The starting design is a 126-residue nanobody that the modelling cannot place with confidence anywhere on its target, a head-tail connector protein from Thauera.

Target sequence: MSPSLTDLKAFLRVTHDDDDALLTRLMGSALREALAWMDDARLPAVPGPAVEVDLPEDVVQGAFLLVQADYDGDPAKREGYRKAACSLLRPYSKVL

Starting nanobody: QVQLQESGGGLVQAGGSLRLSCAASERTDSIKITGWFRQGPGKEREFAAAINSSGENTYYADSVKGRFTISRDNDKNTVYLQMNSLKPDDTAVYYCAASLDDYPYLVSYSFLYDYWGQGTQVTVSS

Computed backbone of the complex, before any changes:
Amino acid sequence: MSPSLTDLKAFLRVTHDDDDALLTRLMGSALREALAWMDDARLPAVPGPAVEVDLPEDVVQGAFLLVQADYDGDPAKREGYRKAACSLLRPYSKVL
Amino acid sequence: QVQLQESGGGLVQAGGSLRLSCAASERTDSIKITGWFRQGPGKEREFAAAINSSGENTYYADSVKGRFTISRDNDKNTVYLQMNSLKPDDTAVYYCAASLDDYPYLVSYSFLYDYWGQGTQVTVSS
């Protein structure tokens, strides 16, 4: 699954365009964080050159939750979103 | 700050060819991946092709494989997209983008790319 800004906005229930640059930046950060946790041996093999790679859907959903944690702005909800993201990413994780 | 400048767009008949160029404005030893994305009328922006800094790894969307070839000239700090056998569905604004990270899993994801050009229009008439 290749996430789009439209998919992210639907997940967050954002209906305006005012934060598109912010959301794009947050999604880039979220994907980098998710991949930093992961064991490459547990992800789909990267095919050789000339092949597009799709991330697992639960990795994408985990990244969406990481974006939600930073975008929502409520510190009380942030840990819940990050915990849910960790739950989705754990099957691919290097860490225990 | 890296600035990217696309060139080579234009109007072409179906079956024709174009070569797009993406020149970086500064020394770019930190750029690890350069990619091309495109956005057709009424569509979301989509990945077309990418190349790593050494040129050893190239990546293509299924929709362009066999027709498009990405290459680079490190002496000119320029990445090229050779587009052959063009179809009306290839009509789009083509964007050059650059990332400081070499994550093969993310090369097709626009969110990987930190720097973007302004875009060049490619129009393929039937």

Every structure here is computed, and each gain or loss in binding is a prediction rather than a measurement. Residues are numbered sequentially along each chain, not by an antibody scheme. Each candidate is made from, and compared with, the best design so far, called the incumbent.

The first candidate, F111D, puts a carboxylate in place of the CDR3 aromatic Phe111, which has no assignable partner in the starting design. The edit is computed to be unfavorable. The nanobody still lacks a reliable position, so contacts offer no explanation.

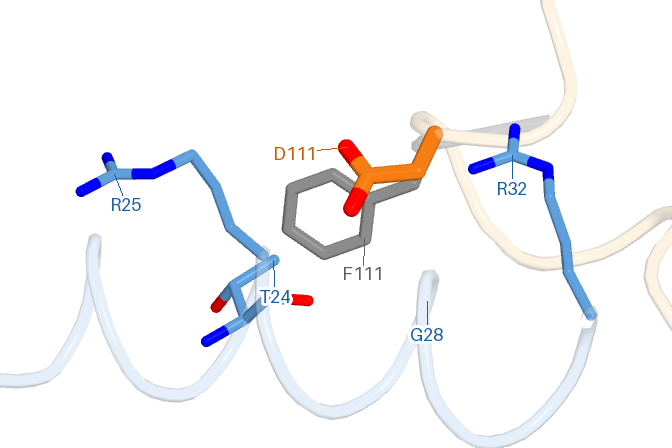
F111D near target Thr24, Arg25 and Arg32, with the old binder laid onto the new pose; the old side chain is gray, the new one orange and target residues blue. Here and below, any dashes link polar atoms that lie close in one sampled model; the text goes by what most predictions agree on, which may be fewer bonds.

Y103W enlarges the ring of Tyr103, another CDR3 residue with no known partner. This candidate scores below the incumbent, and its placement is too uncertain to say why.

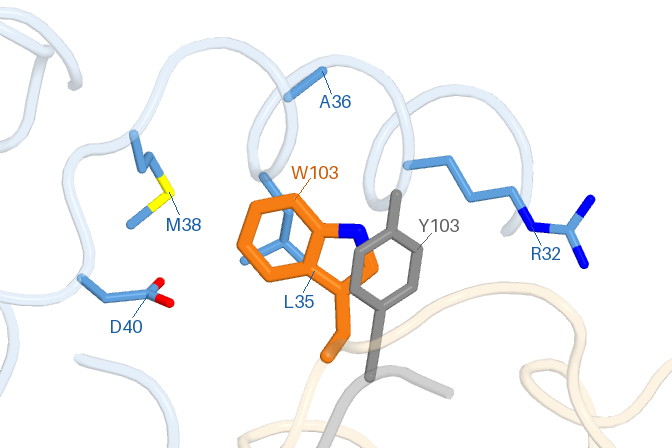
Y103W with target Arg32, Leu35, Ala36, Met38 and Asp40.

F111I exchanges the still unplaced Phe111 for a branched aliphatic residue. It is expected to hurt, and no settled interface emerges. Hydrophobicity alone does not seem to replace the ring.

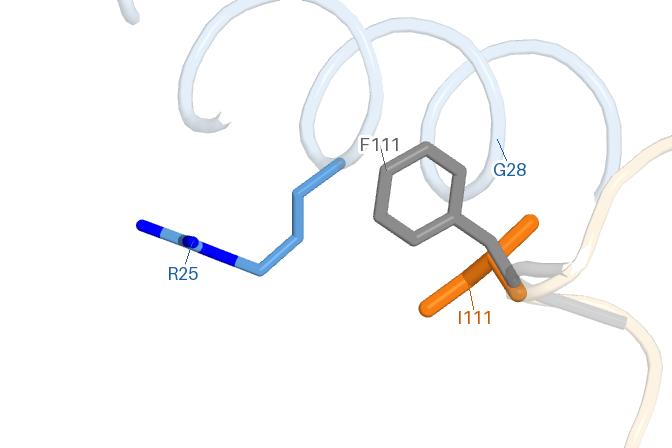
F111I near target Arg25 and Gly28, with the old binder laid onto the new pose.

In CDR2, T58W substitutes a large indole for Thr58, whose contacts are likewise undefined. The edit is predicted to improve binding greatly, and the nanobody now takes a definite position. Trp58 lies against target Pro49 and makes a backbone-to-backbone hydrogen bond with Ala50. Proline rings are good partners for aromatic faces, so the indole probably anchors CDR2 on this target loop. T58W is carried forward.

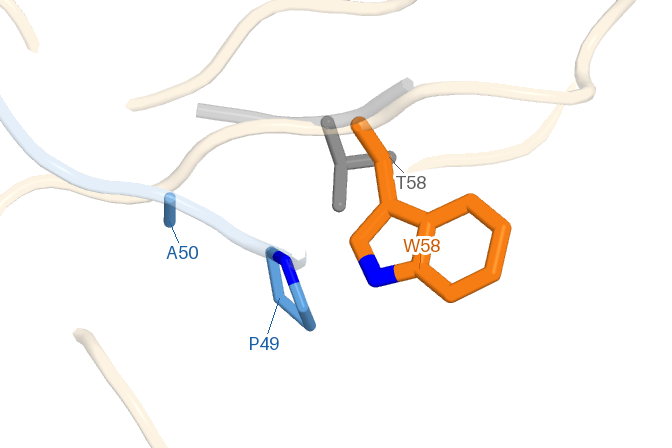
T58W with target Pro49 and Ala50.

S108H places an imidazole at CDR3 Ser108, which only grazes target Ser2 and Glu52. The result scores far below the incumbent, and the binding mode becomes uncertain. The serine's faint contacts do not explain so large a loss.

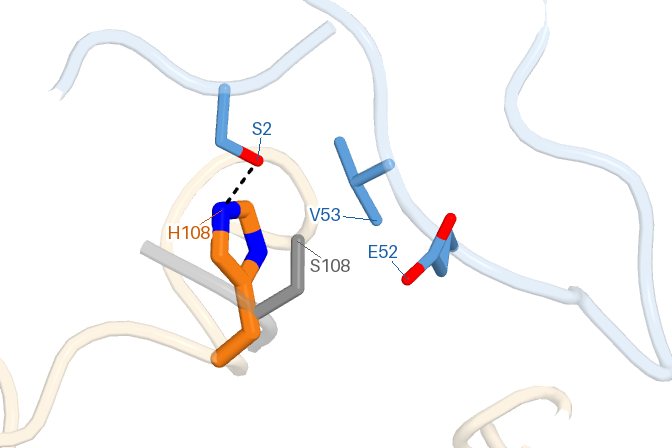
S108H with target Ser2, Glu52 and Val53.

F111N alters a residue whose surroundings can now be seen: Phe111 nestles among target Ser4, Leu5, Thr24, Met27 and Leu31. The edit is computed to be strongly unfavorable, leaving no dependable pose. A small polar amide is probably a poor filling for this largely nonpolar site.

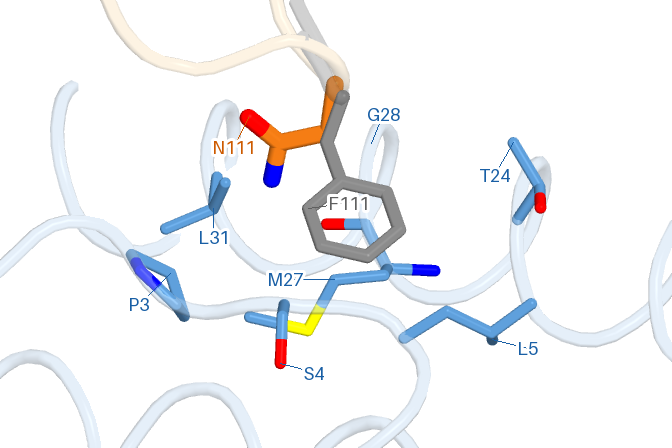
F111N laid onto the earlier design's pose, with target residues including Leu5, Thr24, Met27 and Leu31.

F111E offers the same site a longer, charged side chain instead of the ring. It is predicted to impair binding severely, and the nanobody's position is lost. Burying a carboxylate beside leucine and methionine would cost hydration with little in return.

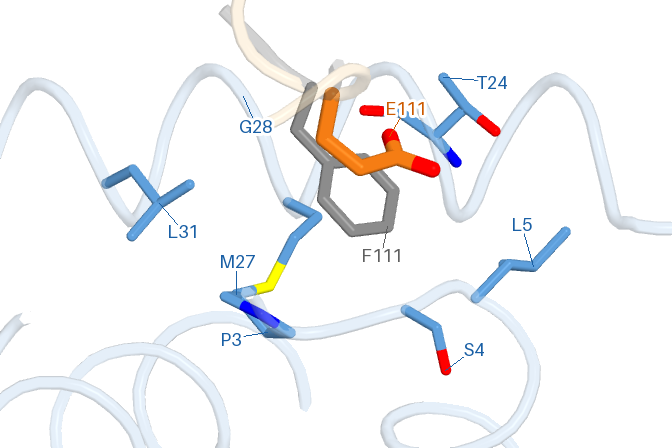
F111E laid onto the earlier design's pose, with target residues including Leu5, Thr24, Met27 and Leu31.

S108N turns the serine at the edge of target Ser2 and Glu52 into an amide. It is expected to hurt considerably, and the complex is no longer well defined. This incumbent may have little tolerance for a larger residue here, though the contacts do not show why.

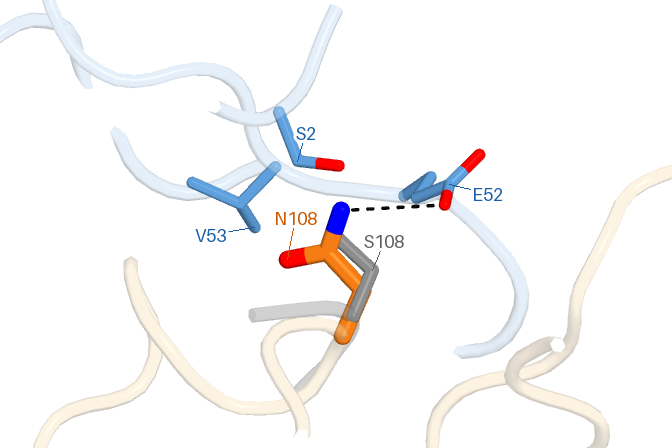
S108N with target Ser2, Glu52 and Val53.

L112F edits CDR3 Leu112, which rests on helical target residues Leu31, Arg32 and Leu35 and hydrogen-bonds to Arg32 through its backbone. The candidate scores well below the incumbent and cannot be placed reliably. A wider, more rigid ring may not fit the helix face as leucine does.

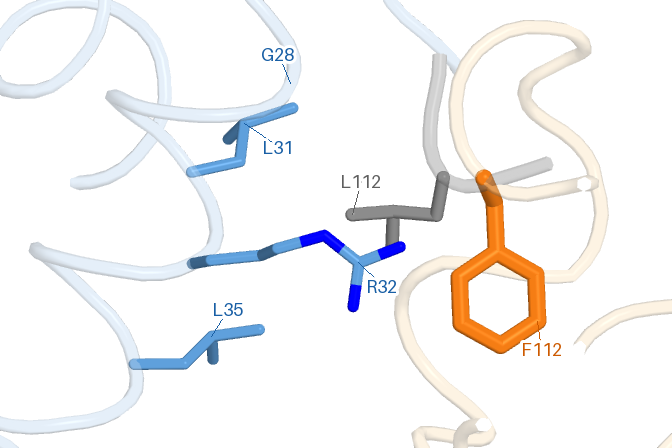
L112F with target Gly28, Leu31, Arg32 and Leu35.

F111L keeps a hydrophobic side chain against target Leu5, Met27 and Leu31, but gives up the ring. A large impairment of binding is predicted, with no trustworthy pose. Since aliphatic, polar and acidic replacements all fall short, the site probably selects for the size and flat shape of phenylalanine.

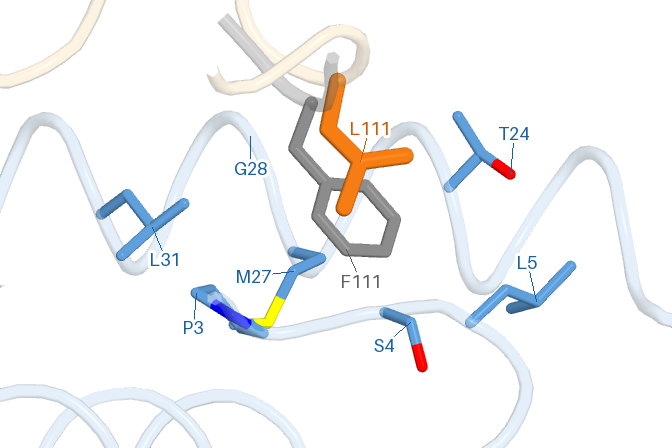
F111L laid onto the earlier design's pose, with target residues including Leu5, Thr24, Met27 and Leu31.

Y103D brings a negative charge to the place where Tyr103 leans on target Arg32 and Leu35. The computed effect is very unfavorable, and the pose becomes indeterminate. Any attraction to the arginine apparently fails to repay the lost aromatic surface.

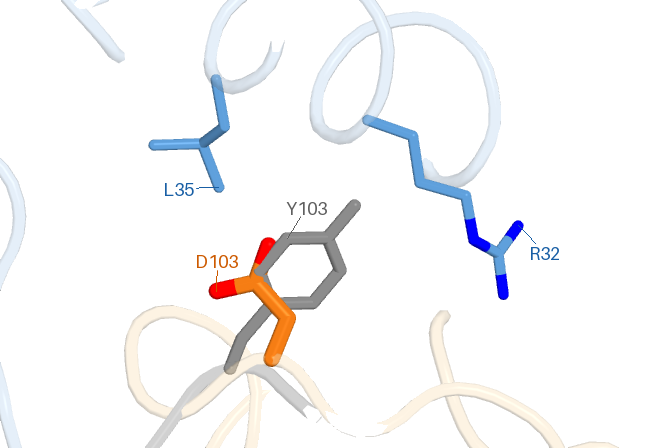
Y103D with target Arg32 and Leu35.

L106Q makes a polar residue of CDR3 Leu106, which touches target Leu35 and Leu55. This edit is expected to help substantially. Gln106 keeps the contact with Leu55 and adds a hydrogen bond to the backbone of target Val53, while binder Tyr103 gains one to target Arg42. Glutamine probably suits this border between helix and loop because its methylenes can touch a leucine while its amide satisfies an exposed backbone group. The incumbent becomes T58W/L106Q.

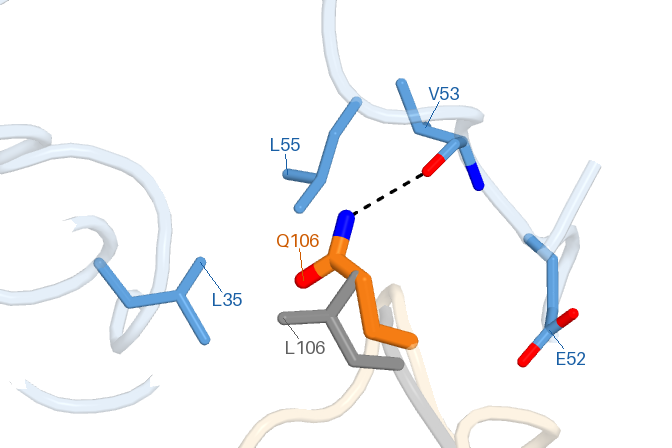
L106Q with target Leu35, Glu52, Val53 and Leu55.

Y103V shortens a side chain that now contacts target Arg32, Leu35 and Arg42 and hydrogen-bonds to the last of these. It scores far below the incumbent. Val103 makes no lasting contact with the target. Binder Pro104 and Tyr105 come to touch Arg42, but binder Asp101 loses its salt bridge to it. Tyrosine's reach and hydroxyl, a combination that tryptophan and aspartate also lack, probably help hold the arginine in place.

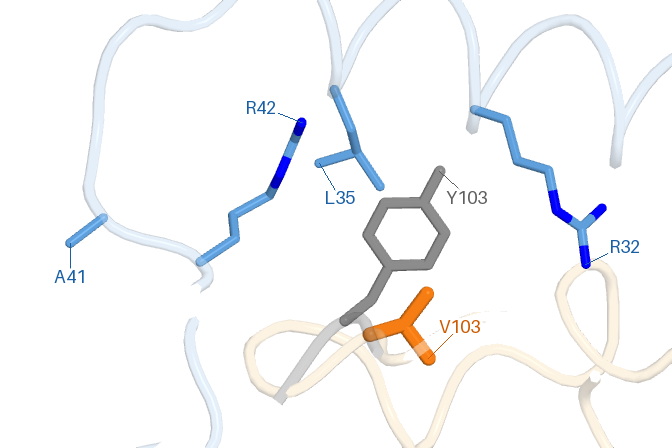
Y103V with target Arg32, Leu35, Ala41 and Arg42.

D114Y replaces the CDR3 aspartate that forms a salt bridge with target Arg32. The edit is predicted to impair binding markedly. Tyr114 lies along Arg32 and hydrogen-bonds to it, and binder Tyr105 gains contact with target Leu43, but the charge pair is gone. In CDR2, Glu56 and Asn57 also lose their hydrogen bonds to the target backbone at Val46 and Gly48, which suggests that the change unsettles the wider interface.

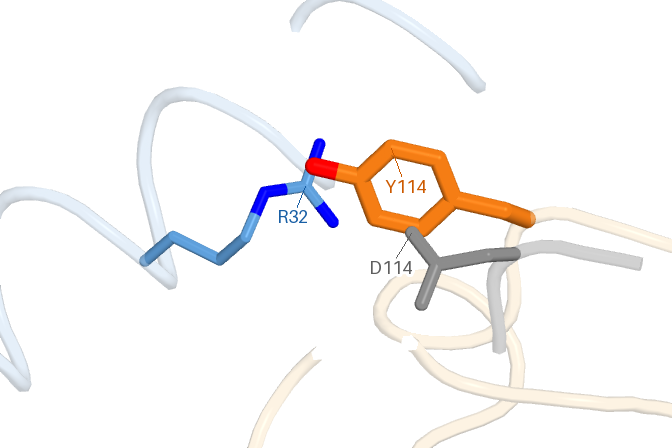
D114Y with target Arg32.

S108H is now made on the T58W/L106Q incumbent, where Ser108 hydrogen-bonds to target Glu52 through both backbone and side chain. Here it is computed to be favorable. His108 sits against Glu52 and hydrogen-bonds to target Asp54. Binder Tyr59, Pro104 and Tyr109 gain contacts with target Val51, Arg42 and Leu31, respectively, although binder Val107 loses a backbone hydrogen bond to Glu52.

An imidazole can donate a hydrogen bond, which suits these acidic neighbors. Yet the same edit scores poorly without L106Q, so Gln106 may seat CDR3 in a way that lets the histidine reach them. S108H joins the incumbent.

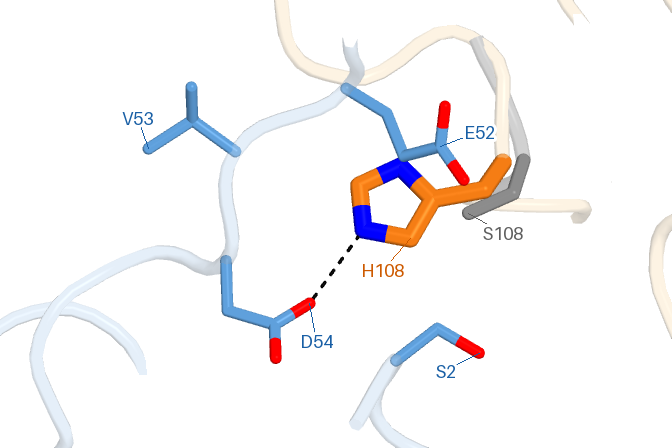
S108H with target Ser2, Glu52, Val53 and Asp54.

Y105L changes CDR3 Tyr105, which hydrogen-bonds to the target backbone at Leu43 and Pro44, touches Ala45 and Val53, and pairs its own backbone with that of Val53. The substitution is expected to hurt badly. Leu105 retains only the Val53 interactions. Binder Gln106 gains contact with target Leu35, but the Asp101 salt bridge and Pro104 contact with target Arg42 disappear, as does the contact of binder Tyr59 with target Val51. The tyrosine probably braces the target loop, with a hydroxyl at a distance leucine cannot span.

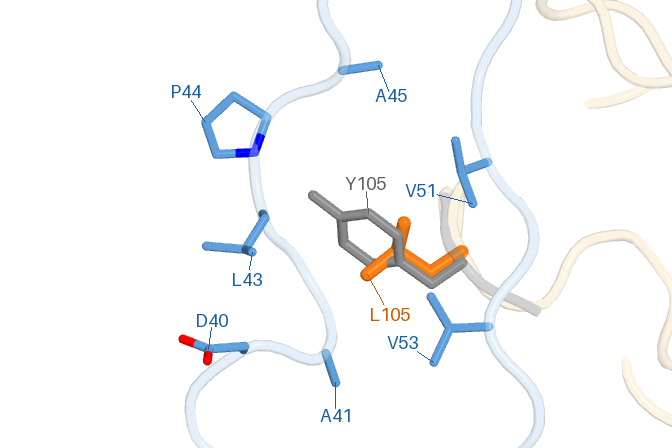
Y105L with target residues including Leu43, Pro44, Ala45 and Val53.

The best design overall is T58W/L106Q/S108H, which scores far above the start and has a confidently predicted interface.

Final nanobody: QVQLQESGGGLVQAGGSLRLSCAASERTDSIKITGWFRQGPGKEREFAAAINSSGENWYYADSVKGRFTISRDNDKNTVYLQMNSLKPDDTAVYYCAASLDDYPYQVHYSFLYDYWGQGTQVTVSS

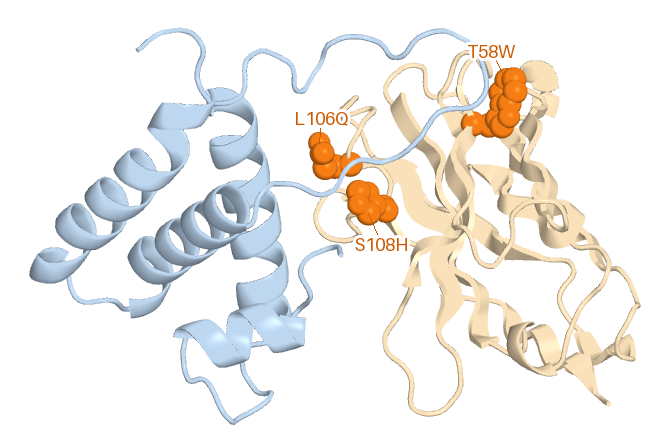
The whole final complex, with the target pale blue, the binder pale orange and the side chains that differ from the start as orange spheres.

Against this target, the predictions favor a binder that covers a helical surface and grips the long loop beside it. On the helical side, binder Phe111 fills the site around target Leu5, Met27 and Leu31, while Leu112 and Tyr109 cover neighboring hydrophobic surface. Target Arg32 and Arg42 call for acidic partners, supplied by binder Asp101 and Asp114, and for a tyrosine at 103.

The target loop rewards backbone hydrogen bonds, made by binder Glu56, Asn57, Trp58, Tyr105 and Gln106. The favored side chains are an indole at 58 against target Pro49, a tyrosine at 105, an amide at 106 and, only with that glutamine present, a histidine at 108 facing target Glu52 and Asp54. The predictions argue against replacing Phe111 with polar or aliphatic residues, enlarging Leu112, exchanging the tyrosines at 103 and 105, or trading the charge at 114 for a ring.